Designing a helical binder against serine acetyltransferase

A lysine stands at the edge of a greasy patch on serine acetyltransferase from Eubacteriales, a positive charge beside a helical surface rich in leucine. That surface is our target, and our binder is an 87-residue miniprotein. All structures and outcomes here come from computation, and none from experiment.

Target sequence, possibly one domain of the enzyme: MLSKLKRDYVVNNKGKRVLLIMLIYRLGNKVYYSKYPFLLKKTILSLLNIANKLFIFYPLNIELPFSCKIGAGFRIVHQHGIVLNGGVEIGENCTIHHQVTIGINEFSVEKRAAKVGNNVYIGCGAKIIGNVKIEDGVKIGANAVVVKDLLKGTTAICRQEIING

Starting binder: HRRRRRRIIMKIMKLILIQIVYLAIAVQIIDEFEEEIEEFYEENGGDEEAYEEFYNERMRRALRKLKPIFKKMLRTFKEMIRTLREL

Co-folded model of the target and the binder:
């Protein structure tokens, strides 16, 4: 837990807001997957859920469930409007911008969340929806909508059309 | 009244943050203990007596580290209760 938090702190340029977000998440994540006795686990998670609401959800509109599995070195460029489904998995050294949603496809039978590899860059406003695999080194451009698997090292973009006056 | 209530609320929020920090330290101590025990078991699981002695020794080290943290958490909790009574 602490080693991951130190890497998070460094990659976020020692930002205190991101440190608070990641402290609460990593502590909640460790306890969520722990083998602590039920009563202790529930008590700790209840306290952390209150802290999450007070310092993260209400002030920042960030939804980062404790059940998410996120590797070390998670860089959050702007700390607002990020929404992750509880089943999301993200590898090491990933970067995420603001107004990003990683959610499930509510119309699918399997309702699985995305699995994101290592060294993935997620531009602001990107929407990653459904049971998709995003391999290592993928870059997702601003406002891109990702609903299909992305192979290692590829780039997904939102195409623009420029019309002269 | 509004300024006083706001100051009390802000103090309570700071105490919650301090409590979270102490909790994180405690969980890290427990995590390090569990990792050491798991690694020793993987290497020496066939020697039950050696494992039990290692476990007990590391448990004592972990408890020695945890005791001052629990004292600080209790002190912080008492301050939280006293601060809440001012509302």
């Amino acid at each position: 837990m602490l080693s991951k938090l130190k890497r998070d702190y460094v990659v976020n340029n020692k930002g205190k807001r991101v440190l608070l977000i990641m402290l609460i998440y990593r502590l909640g994540n460790k306890v969520y997957y722990s083998k602590y006795p039920f009563l202790l686990k529930k008590t700790i998670l209840s306290l952390l859920n209150i802290a999450n609401k007070l310092f993260i959800f209400y002030p920042l509109n960030i939804e980062l469930p404790f059940s998410c599995k996120i590797g070390a070195g998670f860089r959050i460029v702007h700390q607002h409007g990020i929404v992750l489904n509880g089943g999301v998995e993200i590898g090491e050294n990933c970067t995420i911008h603001h107004q990003v949603t990683i959610g499930i496809n509510e119309f699918s039978v399997e309702k699985r969340a995305a699995k994101v590899g290592n060294n993935v860059y997620i531009g602001c406003g990107a929407k990653i929806i459904g049971n998709v695999k995003i391999e290592d080194g993928v870059k997702i451009g601003a406002n891109a909508v990702v609903v299909k698997d992305l192979l290692k090292g590829t780039t997904a973009i939102c195409r623009q059309e420029i019309i002269n006056g | 009244h509004r300024r006083r209530r706001r100051r009390i609320i802000m103090k309570i929020m700071k105490l919650i943050l301090i409590q979270i920090v102490y909790l994180a330290i405690a969980v890290q101590i427990i995590d390090e203990f569990e990792e050491e025990i798991e690694e020793f078991y993987e290497e020496n699981g066939g020697d039950e007596e050696a494992y039990e002695e290692f476990y007990n020794e590391r448990m004592r080290r972990a408890l020695r580290k945890l005791k001052p943290i629990f004292k600080k958490m209790l002190r912080t909790f008492k301050e939280m209760i006293r601060t809440l009574r001012e509302l």

The starting binder lays its first helix across the site. Its Met13, Ile16 and Leu17 gather around target Phe55, its Ile20, Leu23 and Val27 cover the hydrophobic middle, and its Gln28, Ile30 and Asp31 meet target Leu2, Tyr36 and Lys30, respectively. Every swap is in the binder, and each variant is built on the best design so far and compared with it.

1. What impact does L17K have on binding strength? Result: Predicted binding strength decreases. Binder Leu17 rests against target Leu20 and Phe55, whereas the lysine keeps Phe55 and loses Leu20. Lysine has a hydrocarbon stem that can lie along a ring, but its charged tip prefers water, which probably makes it a poor substitute between two oily side chains. Leu17 stays.

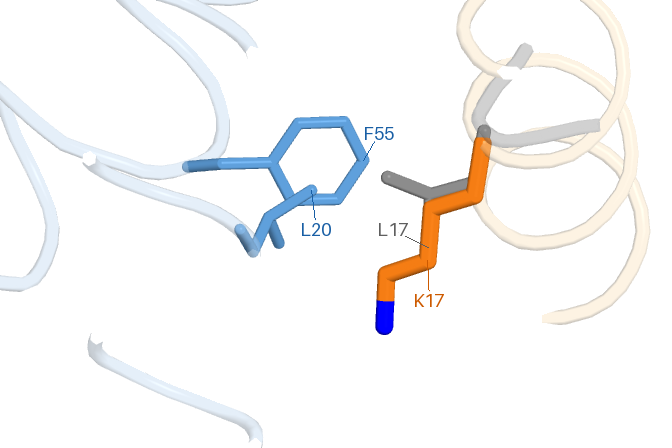
L17K beside target Leu20 and Phe55, with the old side chain in gray, the new one in orange and target residues in blue. Dashes in these pictures mark polar contacts in a single prediction; some don't hold up in repeat predictions, and the text doesn't count them.

2. In which direction does D31E push binding? Result: Upward, in the prediction. Binder Asp31 already lies against target Lys30 and forms a salt bridge with it. Glutamate preserves that pairing, and it also touches target Met1 and hydrogen-bonds to its backbone. The charge is the same, so the likely benefit is the reach of one extra methylene group. D31E is carried forward.

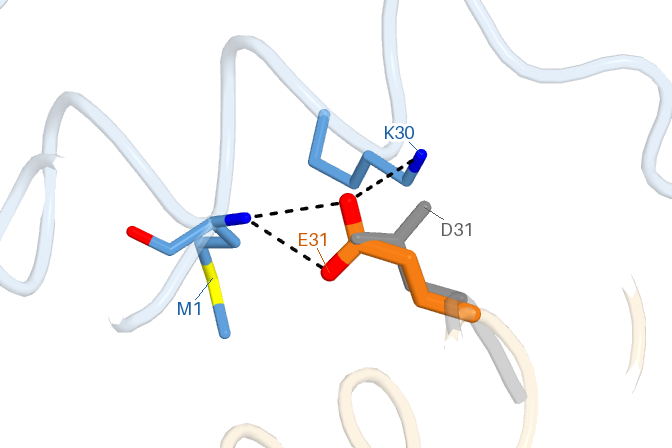
D31E with target Met1 and Lys30.

3. Where does the variant with M13V and L17W land relative to the best design so far? Result: Far below it in predicted binding. Binder Val13 still touches target Phe55, as the methionine does. Binder Trp17 keeps target Leu20 but trades Phe55 for target Leu23, and farther along the helix, binder Gln28 loses its hydrogen bond to the backbone of target Leu2. So distant a loss suggests that the helix shifts, although we cannot assign that to either swap alone. Both are dropped.

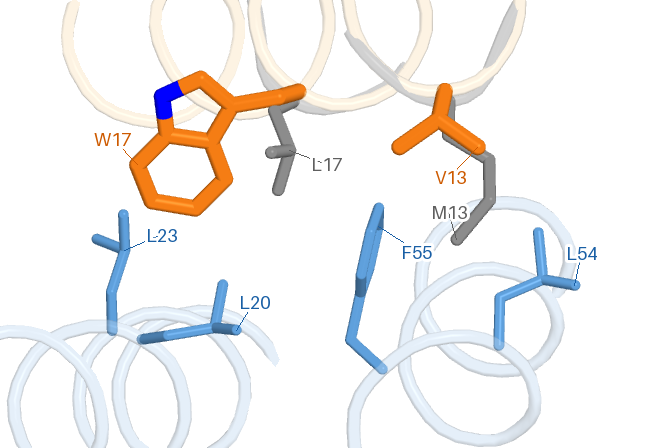
M13V and L17W with target Leu20, Leu23, Leu54 and Phe55.

4. Is I30V positive, negative or null for affinity? Result: Null, most likely, as computed. Binder Ile30 leans on target Tyr36, and valine does the same. Both are branched hydrophobic residues, and the carbon that distinguishes them appears to add little against this ring. The best design so far keeps Ile30.

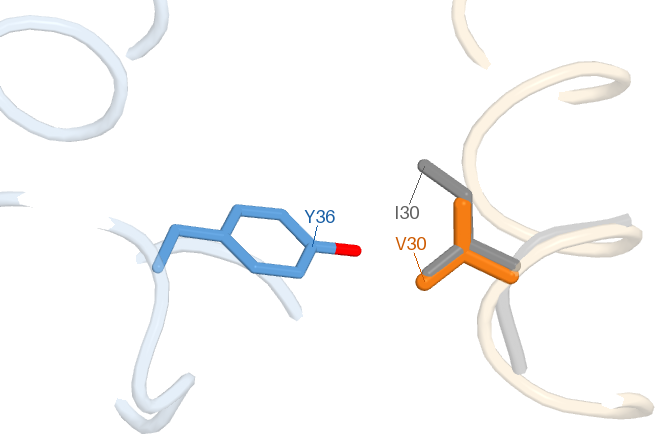
I30V next to target Tyr36.

5. How does Q19L affect binding strength? Result: Modelled binding strength increases. Position 19 is on the binder's first helix, yet neither glutamine nor leucine makes a lasting contact with the target, so the contacts do not explain the gain. Leucine favors helices and might steady the binder's own fold, but that is conjecture. Q19L joins D31E in the best design so far.

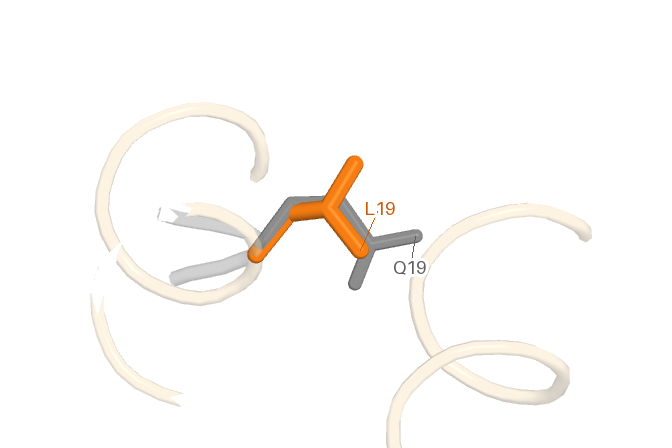
Q19L, with no target residue near enough to be drawn.

6. Which way does E31Y move binding? Result: Sharply downward, by prediction. Binder Glu31 supplies the salt bridge to target Lys30 and the hydrogen bond to the backbone of target Met1. With tyrosine there, the binder cannot be placed reliably on the target, so we have no new contacts to read. A bulky, neutral ring presumably cannot stand in for a carboxylate beside a lysine. Glu31 stays.

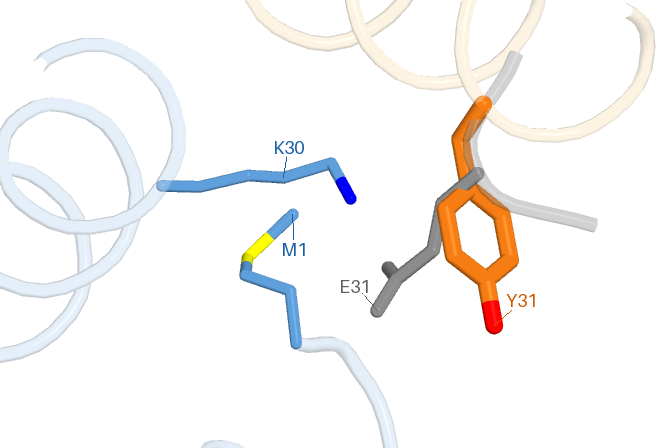
E31Y with target Met1 and Lys30.

7. Where does the V27M variant stand against the best design so far? Result: Well below it in computed binding. Binder Val27 sits among target Met1, Leu27 and Lys30, and methionine gives up Met1 while reaching target Val31. The disturbance spreads: binder Ile16 moves from target Phe55 to Ala51, binder Leu23 leaves target Leu27, and binder Gln28 loses its hydrogen bond to target Leu2. The longer side chain seems to lever the helix out of its seat, and the swap is discarded.

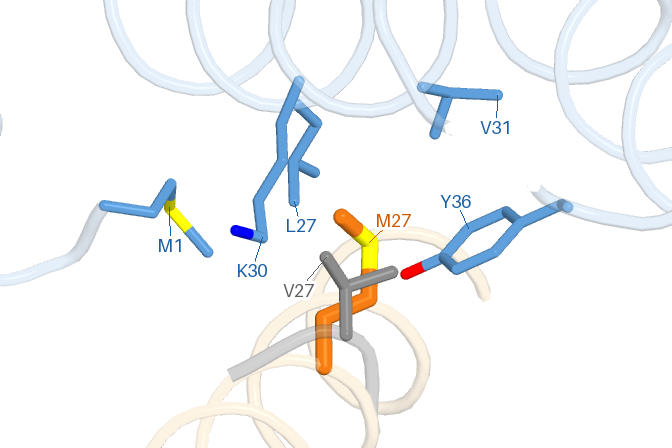
V27M among target Met1, Leu27, Lys30, Val31 and Tyr36.

8. Should we rate M13K with E57K as positive, negative or null for affinity? Result: Null is the expectation. Binder Lys13 lies against target Phe55 as Met13 does, probably using its hydrocarbon stem. Position 57, on the binder's second helix, has no persistent target contact with either charge. Meanwhile, binder Ile20 exchanges target Ile24 for Leu47. Position 13 appears tolerant, at least in this pairing, but neither swap is kept.

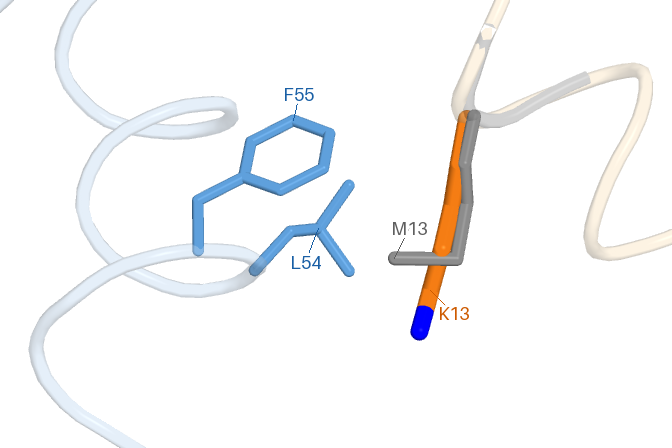
M13K beside target Leu54 and Phe55.

9. What do I20V and I30V together do to binding strength? Result: Predicted binding strength increases. Binder Ile20 touches target Leu23, Ile24 and Ala51, while the smaller valine keeps target Leu23 and exchanges the others for Leu48. Binder Val30 maintains the contact with target Tyr36. Because I30V alone makes little difference in variant 4, a better fit at position 20 is the likelier explanation, though I20V is not tested by itself. Both swaps are carried forward, alongside Q19L and D31E.

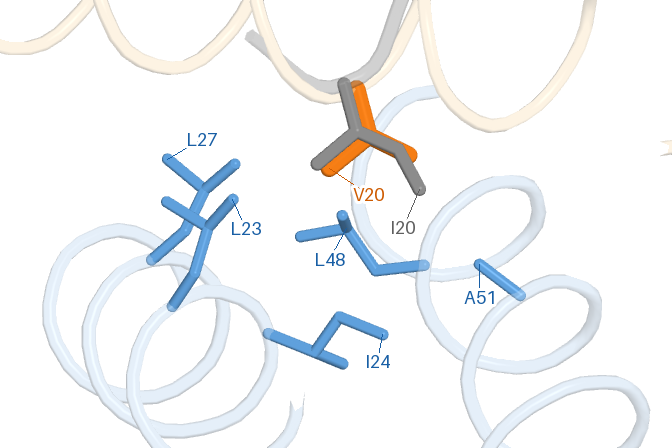
I20V among target Leu23, Ile24, Leu27, Leu48 and Ala51.

10. In which direction do R61K and L84F push binding? Result: Nowhere; predicted binding stays about where it is. Both positions belong to the binder's second helix, and neither engages the target consistently before or after. One swap conserves a positive charge and the other conserves hydrophobic character, so the target probably meets much the same surface. Neither is adopted.

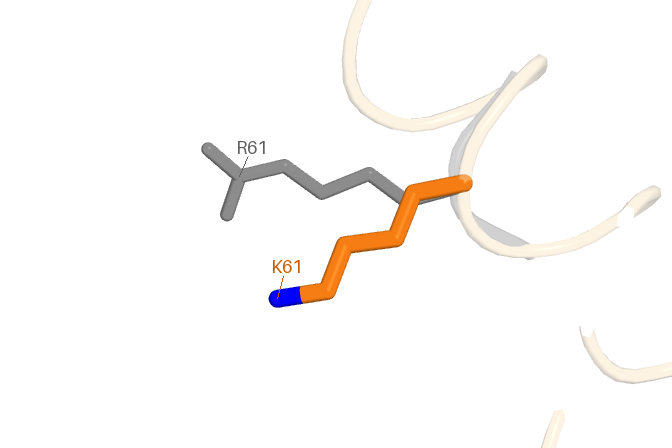
R61K, with no target residue close enough to show.

11. Where does the L23W variant land relative to the best design so far? Result: Far below it, as modelled. Binder Leu23 nestles among target Leu27, Ile44 and Leu48 in the middle of the site. The tryptophan variant yields no trustworthy bound arrangement. Tryptophan is hydrophobic too, so the trouble is probably shape, with a broad, rigid ring system in a space that suits leucine. Leu23 remains in the binder.

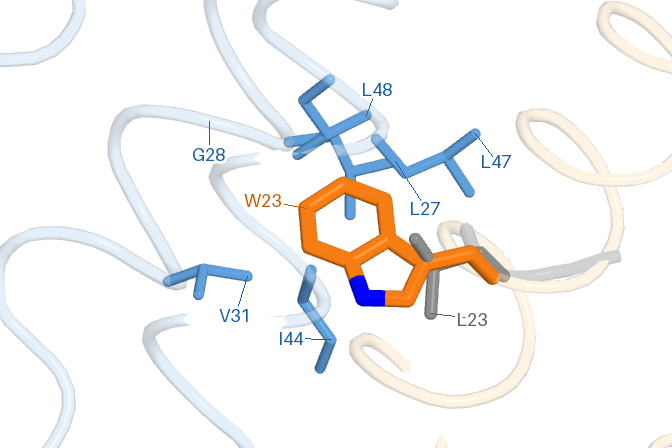
L23W laid onto the earlier design's pose, with target Leu27, Gly28, Val31, Ile44, Leu47 and Leu48.

12. Does V30P count as positive, negative or null for affinity? Result: Negative, most likely, according to the prediction. Binder Val30 touches target Tyr36, but proline holds no steady contact, and binder Ala24 also comes away from target Leu27. Proline lacks the backbone NH used in helical hydrogen bonding, so it may distort this stretch of the first helix. We keep Val30.

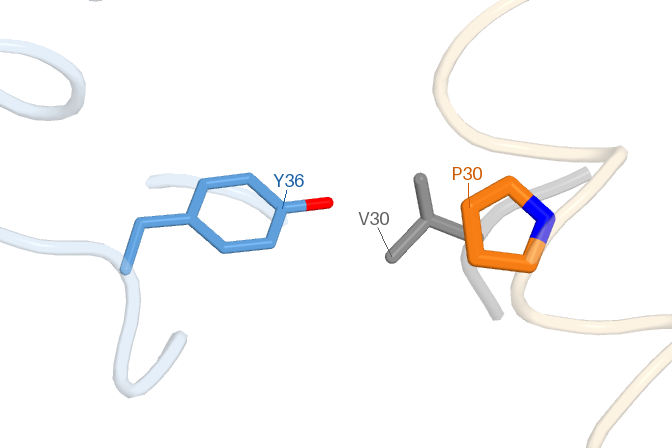
V30P next to target Tyr36.

13. What is the impact of L17A with V27F on binding strength? Result: Computed binding strength decreases greatly. In the best design so far, binder Leu17 only grazes target Leu20 and Phe55, while binder Val27 presses against target Leu27 and Lys30. After the swaps, the binder's placement is too uncertain to describe. Crowding by phenylalanine would agree with the V27M result, but shortening Leu17 could also matter, and this variant cannot separate the two. Both are dropped.

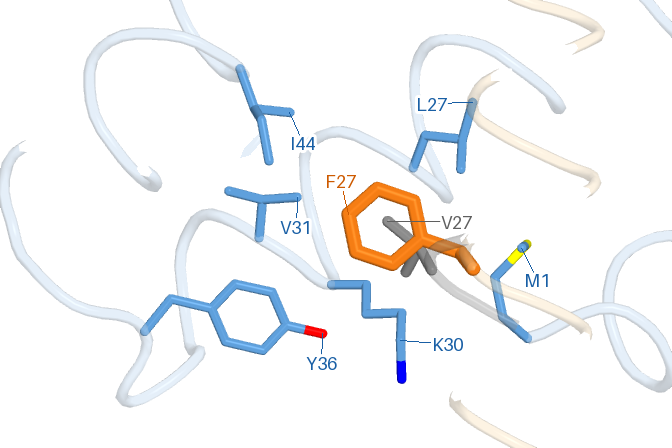
V27F among target Met1, Leu27, Lys30, Val31, Tyr36 and Ile44.

14. Which way does M59A push binding? Result: Neither way to speak of, in the prediction. Binder Met59 is on the second helix and has no stable contact with the target, nor does the alanine that replaces it. Removing most of this side chain apparently leaves the binding face undisturbed. With nothing gained, Met59 stays.

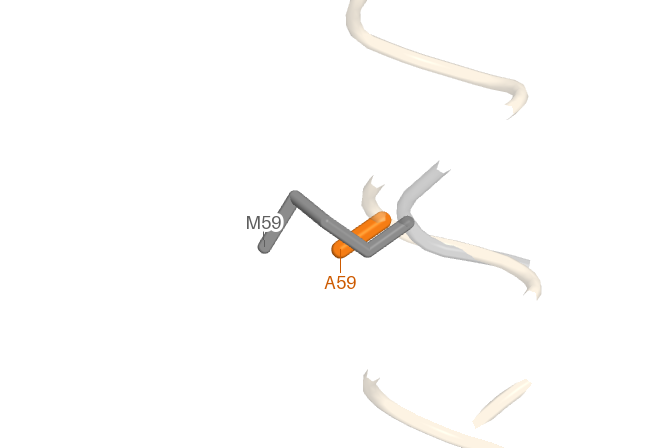
M59A, with no target residue within drawing distance.

15. Where does the R3H variant sit relative to the best design so far? Result: On par in predicted binding. Position 3 lies near the start of the binder's first helix, well ahead of the stretch that meets the target. Neither arginine nor histidine settles against a target residue, which may be why giving up a positive charge matters so little. The swap is not retained.

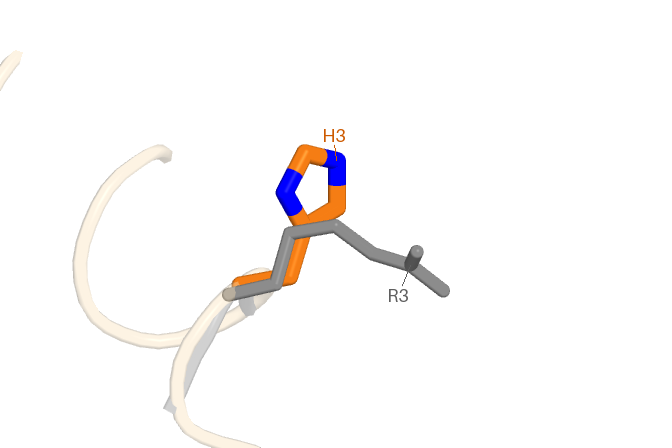
R3H, with no target residue near enough to appear.

16. Is V20L positive, negative or null for affinity? Result: Negative, most likely, as computed. Binder Val20 contacts target Leu23 and Leu48, whereas leucine turns to target Ile24 and Ala51. Binder Leu17 gains a firmer contact with target Leu20, but binder Leu23 loses target Ile44. Leucine, like the original isoleucine, is a carbon larger than valine, and the extra bulk may seat the helix less favorably. Val20 stays.

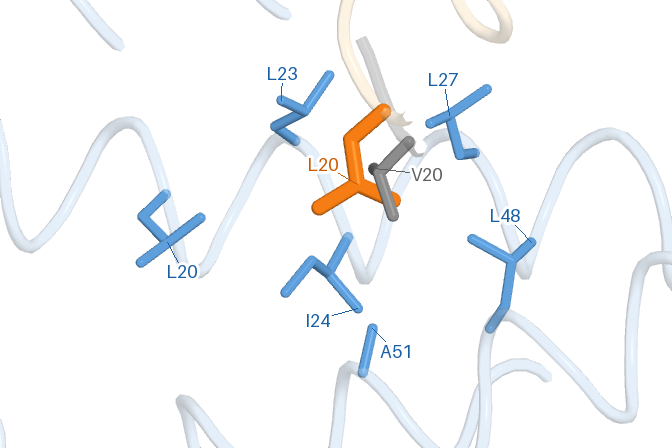
V20L among target Leu20, Leu23, Ile24, Leu27, Leu48 and Ala51.

The best design overall is variant 9, which carries Q19L, I20V, I30V and D31E. It is predicted to bind far better than the starting binder, and its interface is modelled with confidence.

Final binder: HRRRRRRIIMKIMKLILILVVYLAIAVQIVEEFEEEIEEFYEENGGDEEAYEEFYNERMRRALRKLKPIFKKMLRTFKEMIRTLREL

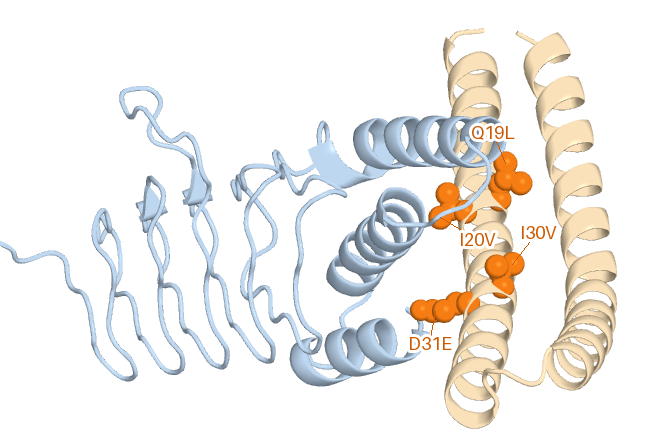
The whole final complex, with the target in pale blue, the binder in pale orange and the side chains that differ from the start as orange spheres.

So what does this target want from a binder? The predictions favor one unbroken helix presenting modestly sized hydrophobic side chains. At its center, binder Val20 meets target Leu23 and Leu48, binder Leu23 fits among target Leu27, Ile44 and Leu48, and binder Ala24 and Val27 close around target Leu27. On the flanks, binder Met13 and Ile16 cover target Phe55, and either valine or isoleucine at position 30 serves target Tyr36. Leucine is also favored over lysine at binder position 17, and over glutamine at position 19, the latter for reasons the contacts leave open.

At the polar end, the predictions favor glutamate at binder position 31, long enough to pair with target Lys30 and reach the backbone of target Met1, with binder Gln28 bonded to the backbone of target Leu2. They argue against larger side chains at binder positions 20, 23 and 27, proline at 30 and tyrosine at 31, and they show little to gain from the swaps tried at position 3 or on the second helix.